The target is a bacterial methylated-DNA-protein-cysteine methyltransferase-like protein.

Target sequence: MDEFEAIYALVRTIPAGCVLSYGEVGDRVGARPRTVGRAMAHSAEEDQVPWHRVVGSDGTLRVARHSPVLAAEQRRRLEKEGIVFDSRGRVPISFFW

Starting minibinder sequence: SLEEIIKRLIEVLKEILPKANPYLRPFVEEALMFLENYVEDEEQKELILMQLKMIHIEAKKSPKVSEEAKKKFLRLYKAFSKATQ

Predicted starting complex, target first:
């Protein structure tokens, strides 16, 4: 199983309403956090990878640094699944799986 | 070439933009901004890929966007993904 496939397989196991950090995903599959980010970006719709459930270790949405549009979409998906963002716009630790 | 793929993506996105509903429109606008100002940078390529993925998902649902434009966009999106791997 190649590195991207291992990442996709793990990310698919994150339950709706939960998140993991890029580092936590990487630690579990033996990949660097940057490789996890690259895998999320390259995943196709048919791969059914819930990329929105991968966030920064501090609960931030990494895409927000340069893309308010993608940040709004990631937040929308997480809120639909029951995530409640804190007053600073971060995913609270209680939602980390 | 990646330069040619980007040029053609801009063209088809400009064709889609006037037909985009309020949900799809921001994705198209942001993708155009990144592509028109393209910089060879890993994070920028990843953001573009995510925008194109969202545009594909939402454009498929739109009756206002022609089937020809949808197919051309998908081919170019996949070509961009392969070229930036």
């Amino acid at each position: 199983m190649d590195e991207f496939e291992a990442i996709y397989a793990l990310v698919r196991t994150i339950p709706a309403g939960c998140v993991l950090s890029y580092g936590e995903v990487g630690d579990r599959v033996g990949a660097r956090p940057r490789t996890v980010g690259r895998a999320m970006a390259h995943s196709a719709e048919e791969d059914q990878v819930p990329w929105h459930r991968v966030v920064g270790s501090d609960g931030t949405l990494r895409v927000a640094r340069h893309s308010p549009v993608l940040a709004a979409e990631q937040r929308r998906r997480l809120e639909k699944e029951g995530i409640v963002f804190d007053s600073r716009g971060r995913v609270p630790i209680s939602f980390f799986w | 070439s990646l330069e040619e793929i980007i040029k053609r993506l801009i063209e088809v996105l400009k064709e889609i933009l006037p037909k985009a509903n309020p949900y799809l429109r921001p994705f198209v606008e942001e993708a155009l901004m990144f592509l028109e100002n393209y910089v060879e940078d890993e994070e920028q390529k990843e953001l573009i890929l995510m925008q194109l993925k969202m545009i594909h998902i939402e454009a498929k649902k739109s009756p206002k966007v022609s089937e020809e434009a949808k197919k051309k966009f998908l081919r170019l999106y996949k070509a961009f993904s392969k070229a930036t791997q």

All structures here are computed, and so is every verdict on whether a substitution strengthens, weakens or maintains binding; nothing is measured.

## Candidate 1: Y23K and E46M

With Y23K in a loop and E46M in helix 3, the binder is expected to be stronger than the starting design. M46 keeps the glutamate's packing against target R38 and A41 and also reaches G37, a small-residue patch that plausibly suits a flexible, nonpolar chain. K23 gives up the tyrosine's hydrogen bond to target E73 and sits near the like-charged R76. Neither substitution can be credited alone, and both enter the parent, the best design so far.

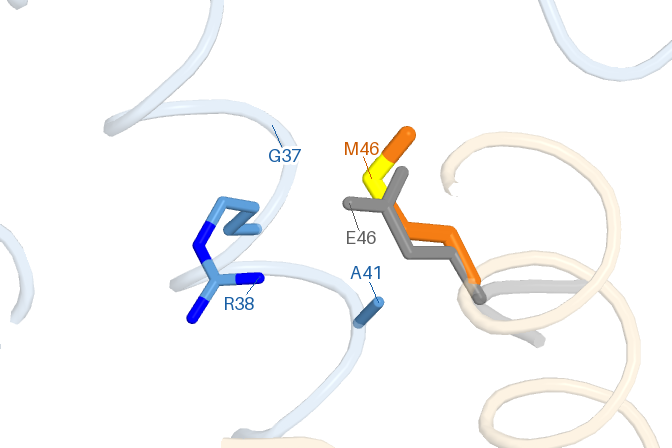
E46M beside target G37, R38 and A41, with the old side chain gray, the new one orange and target residues blue. The close-ups each come from a single predicted structure, whose polar contacts are dashed; the description keeps to bonds found in a majority of the models.

## Candidate 2: P26Y and K78M

Combining P26Y in helix 2 with K78M in helix 4 is expected to give a much weaker binder. Tyrosine rests on target V69, as proline does. The clearer change is that uncharged M78 cannot keep the lysine's salt bridge to target E46, which may explain the drop. The parent stays.

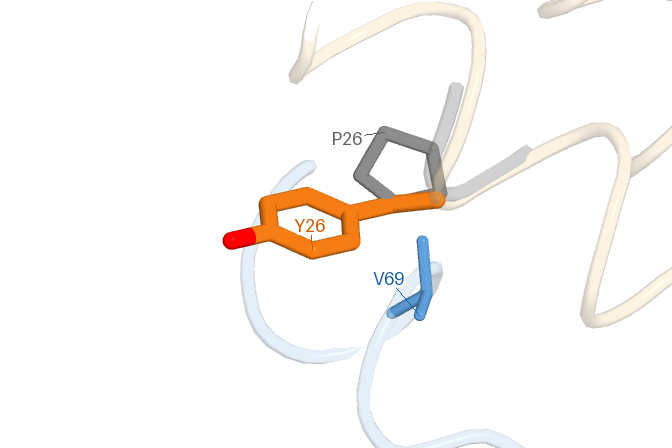
P26Y next to target V69.

## Candidate 3: E30K and L49F

This candidate, with E30K in helix 2 and L49F in helix 3, is predicted to bind far more weakly and is set aside. In the parent, E30 hydrogen-bonds to target S67 and the backbone of V69. Lysine cannot accept hydrogen bonds, and it finds no lasting contact. F49 still lies against target A41 and H42, but the binder shifts, pulling its P26 off target V69 and its F27 off E73.

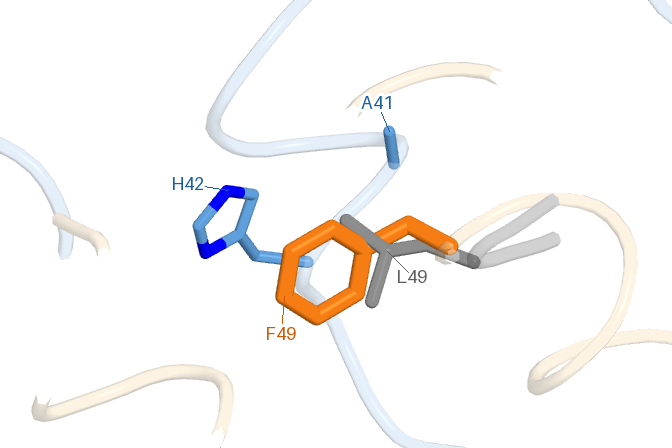
L49F with target A41 and H42.

## Candidate 4: P26A and M54F

A much weaker binder is expected from P26A together with M54F in helix 3, so neither is kept. A26 still touches target V69, and F54 adds target L70 to the methionine's contacts with W51, E73 and R77. However, binder K53 loses its hydrogen bond to the backbone of target M40. The rigid ring may disturb this neighbor.

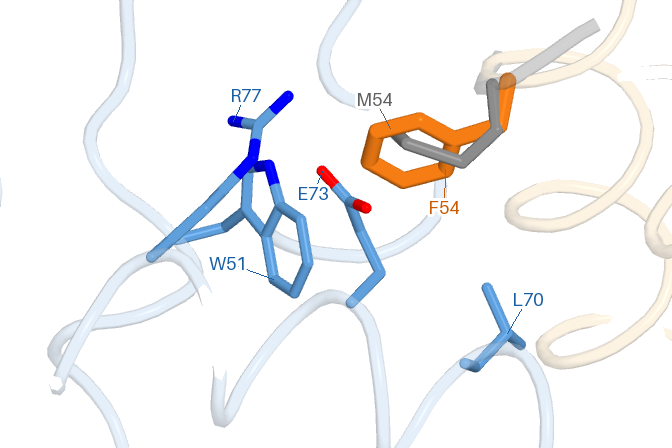
M54F among target W51, L70, E73 and R77.

## Candidate 5: K53R and M54E

The adjacent helix 3 substitutions K53R and M54E are expected to make a stronger binder. R53 preserves the lysine's hydrogen bonds to target S43 and the backbones of M40 and S43, and it packs against A44 and W51. Arginine's broad, flat tip is well suited to doing both jobs. E54 trades nonpolar packing for a salt bridge with target R77, despite the nearby negative charge of E73. Either change could supply the gain, and the pair joins the parent.

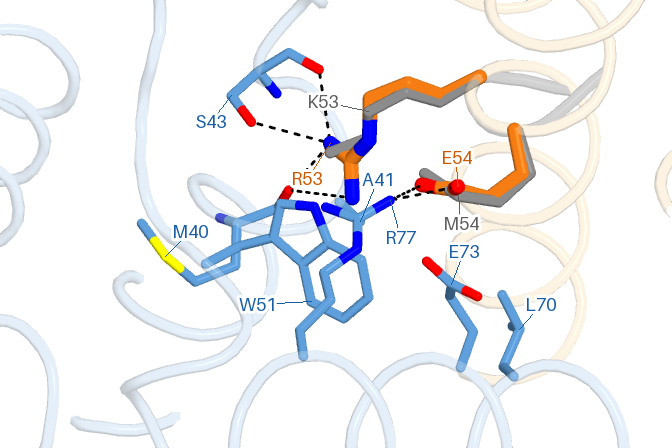
K53R and M54E with target M40, S43, W51, E73 and R77.

## Candidate 6: E30R and I57L

Adding E30R and, in helix 3, I57L yields what is expected to be a far weaker binder. L57 leans on target E45 just as isoleucine does. R30 still covers target S67 and V69 but makes neither of the glutamate's hydrogen bonds, suggesting that packing is not enough here. The parent is unchanged.

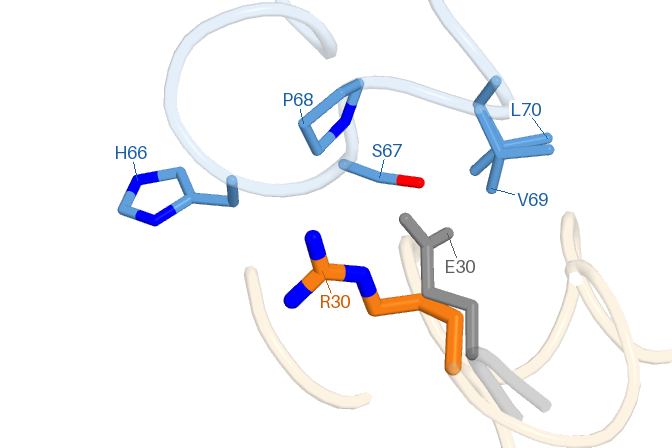
E30R near target S67, P68 and V69.

## Candidate 7: P26L and L47F

P26L with L47F in helix 3 is expected to be a weaker binder and is not carried forward. Both larger side chains keep the old partners: target V69 for position 26, and target V63 and H66 for position 47. The contacts do not explain the decline.

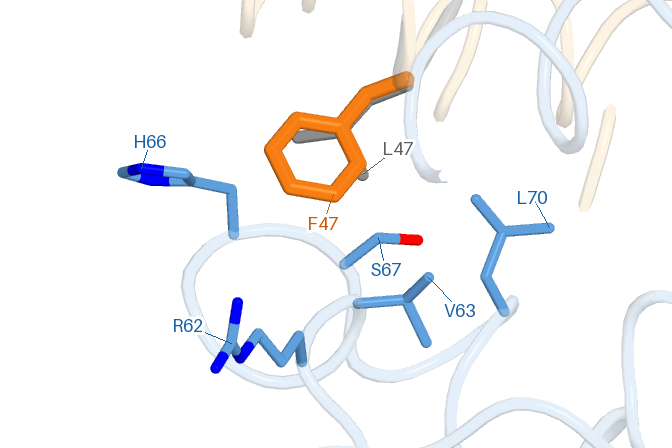
L47F beside target V63, H66 and L70.

## Candidate 8: L47I and R53F

The prediction for L47I plus R53F is a much weaker binder, so the parent stands. I47 falls away from target V63 and H66. F53 packs against target E45, W51 and L70, but its ring has no donors to replace the arginine's hydrogen bonds. The binder repositions, and its E30 loses the bond to target S67. The new packing apparently cannot offset these losses.

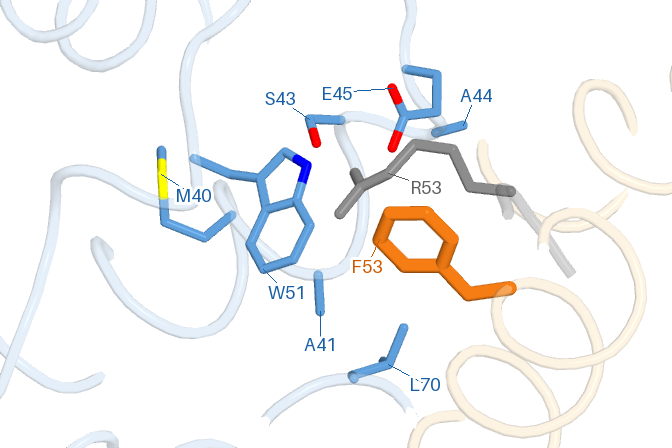
R53F with target M40, S43, E45, W51 and L70.

## Candidate 9: E30Y and Y77T

Pairing E30Y with Y77T in helix 4 is also expected to weaken the binder greatly, and both are discarded. Y30 lies on target P68 and V69 without the glutamate's hydrogen bonds, and binder P26 leaves V69. Binder Y77 only grazes target S43 and A44, so threonine removes little direct contact. Position 30 is the likelier cause.

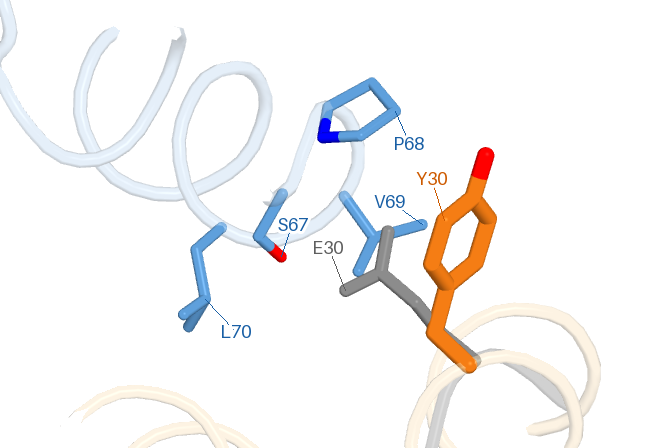
E30Y against target S67, P68 and V69.

## Candidate 10: E30N and Q85E

With E30N and Q85E, at the binder's C-terminus, the candidate is expected to be much weaker than the parent, which is retained. Asparagine keeps the hydrogen bond to target S67 but misses the one to the V69 backbone, perhaps because it is shorter and uncharged. E85 still touches target H42, although its added charge could also matter.

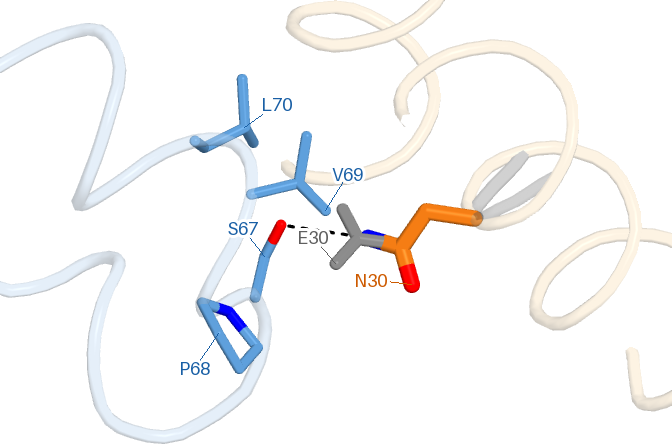
E30N near target S67 and V69.

## Candidate 11: M50F and I57V

M50F and I57V, both in helix 3, are expected to produce a weaker binder and are dropped. M50 sits among target A41, W51, V63 and L70; phenylalanine keeps these partners and adds M40. V57 stays on target E45. No contact disappears to explain the result, though flexible methionine may fit this nonpolar pocket better than a ring.

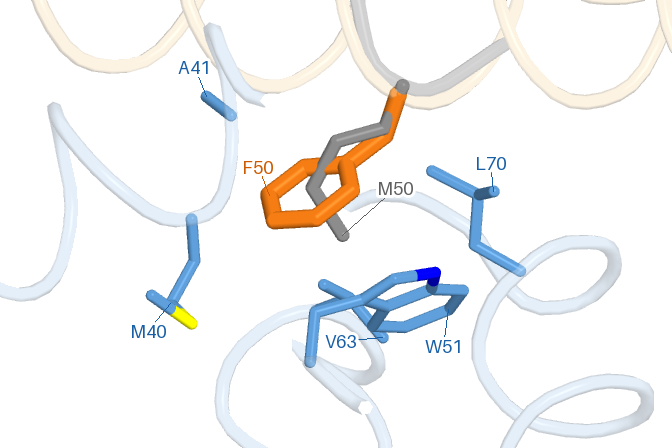
M50F surrounded by target M40, A41, W51, V63 and L70.

## Candidate 12: E54W and Q85S

A far weaker binder is predicted for E54W with Q85S, leaving the parent in place. W54 packs on target W51, E73 and R77 but forfeits the salt bridge to R77. As with phenylalanine, an aromatic ring here accompanies a large decline. The short S85 hardly reaches target H42 and may share the blame.

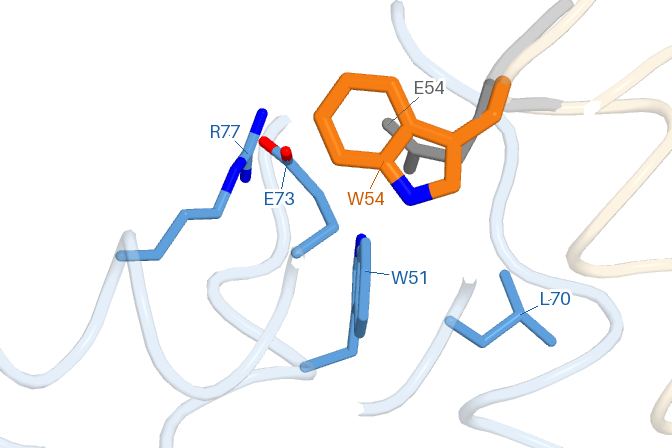
E54W among target W51, L70, E73 and R77.

## Candidate 13: F34K and L47R

F34K in helix 2, combined with L47R, is expected to be a much weaker binder and goes no further. In the parent, F34 and L47 both pack on target H66, and L47 also meets V63. Neither charged replacement holds a contact, and the binder moves, losing its E30 bond to target S67. This patch seems to prefer nonpolar partners.

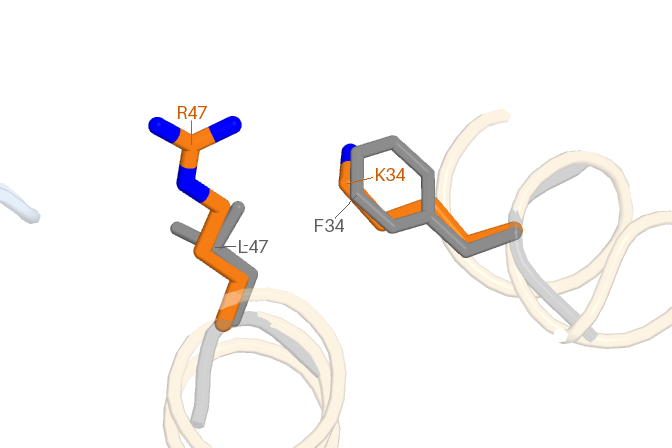
L47R and F34K, with the old binder overlaid on the new pose and no target residue near enough to draw.

## Candidate 14: L49I and E54R

The candidate carrying L49I and E54R is expected to be far weaker and is rejected. Its placement on the target is too uncertain to assign new contacts. The parent's L49 packs on target A41 and H42, and its E54 pairs with target R77. An arginine facing R77 could be repelled, but that remains conjecture.

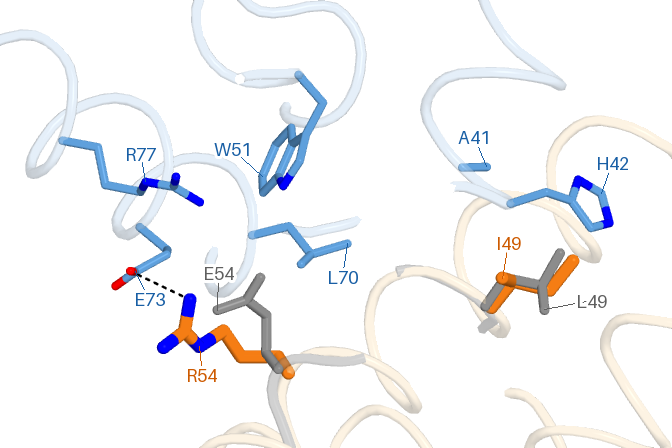
E54R and L49I with target A41, H42, E73 and R77.

## Candidate 15: F34L and K78L

Two leucines, F34L and K78L, are expected to give a much weaker binder, so the parent holds. L34 no longer reaches target H66, suggesting that size matters as well as nonpolar character. L78, like the earlier methionine, cannot form the salt bridge with target E46.

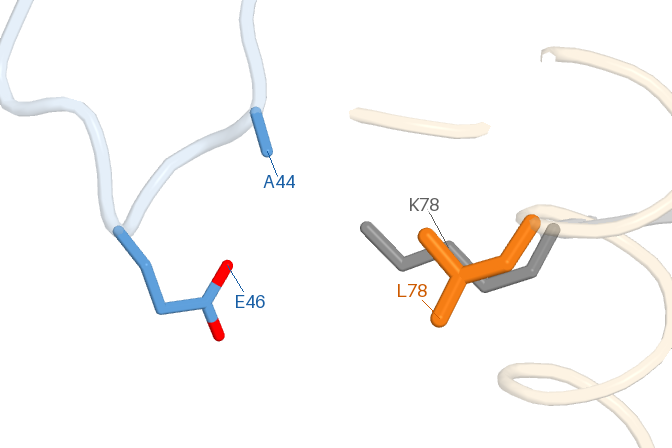
K78L near target A44 and E46.

## Candidate 16: E30K and R53Q

E30K together with R53Q is predicted to be a far weaker binder, and neither is adopted. K30 again loses its hold on target S67 and V69. Q53 touches target W51 and L70 but, although polar, reproduces none of the arginine's hydrogen bonds to M40 and S43. With both polar anchors gone, the binder settles in a different position.

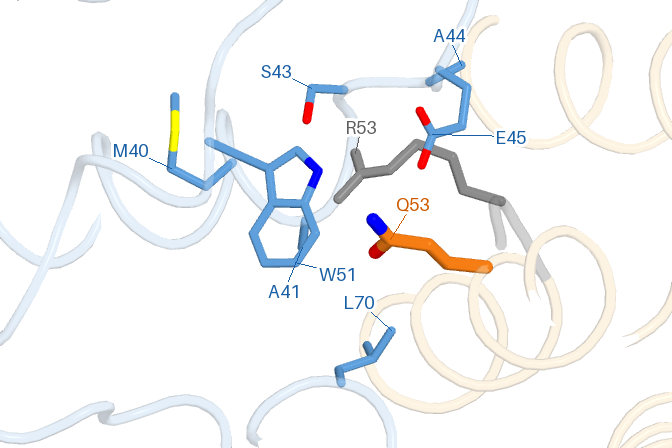
R53Q with target M40, S43, W51 and L70.

## Candidate 17: Q51L and Q85L

Two leucines, Q51L in helix 3 and Q85L, are expected to give a stronger binder. L51 packs on target L70 as glutamine does, but offers a better chemical match to that nonpolar side chain. L85 keeps target H42 and also reaches M1. Their separate contributions are unknown, and both are kept.

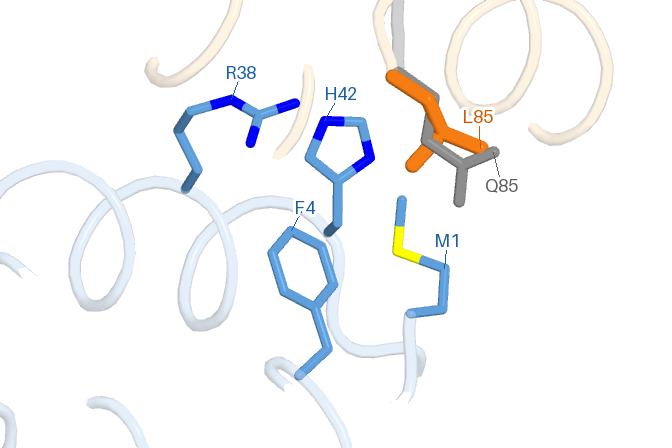
Q85L beside target M1, F4, R38 and H42.

## What the predictions favor

Candidate 17 is the best design overall and is expected to be a much stronger binder than the starting design. It carries Y23K, E46M, Q51L, K53R, M54E and Q85L. Its interface is confidently modelled and now includes a salt bridge from binder K23 to target E73.

Final sequence: SLEEIIKRLIEVLKEILPKANPKLRPFVEEALMFLENYVEDEEQKMLILMLLREIHIEAKKSPKVSEEAKKKFLRLYKAFSKATL

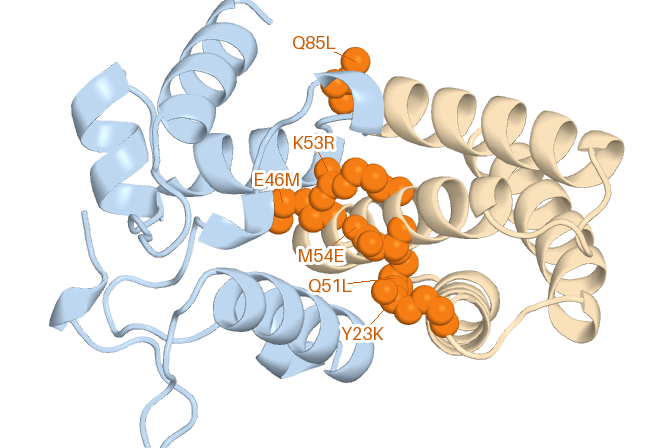
The final complex, with the target pale blue, the binder pale orange and side chains that differ from the start as orange spheres.

Because substitutions come in pairs, single-position preferences are inferences. The predictions favor a nonpolar, mostly nonaromatic face on binder helix 3: M46 and L49 around target A41, L47 on V63 and H66, M50 against W51, and L51 on L70. Binder F34 supplies a ring for target H66, P26 and F27 cover V69, and L85 extends the packing to H42 and M1.

Around this face, they favor specific polar anchors. Binder position 30 suits glutamate, which bonds to both target S67 and the V69 backbone. Position 53 suits a long, positive hydrogen-bond donor for target M40 and S43. Binder E54 pairs with target R77, while binder K60 and K78 pair with target E45 and E46.

The changes to avoid are replacing E30, removing the positive charge at 53 or 78, putting positive charges at 34 and 47, and placing aromatic rings at 47, 50, 53 or 54. In these models, extra bulk does not make up for a lost hydrogen bond or salt bridge to a charged anchor.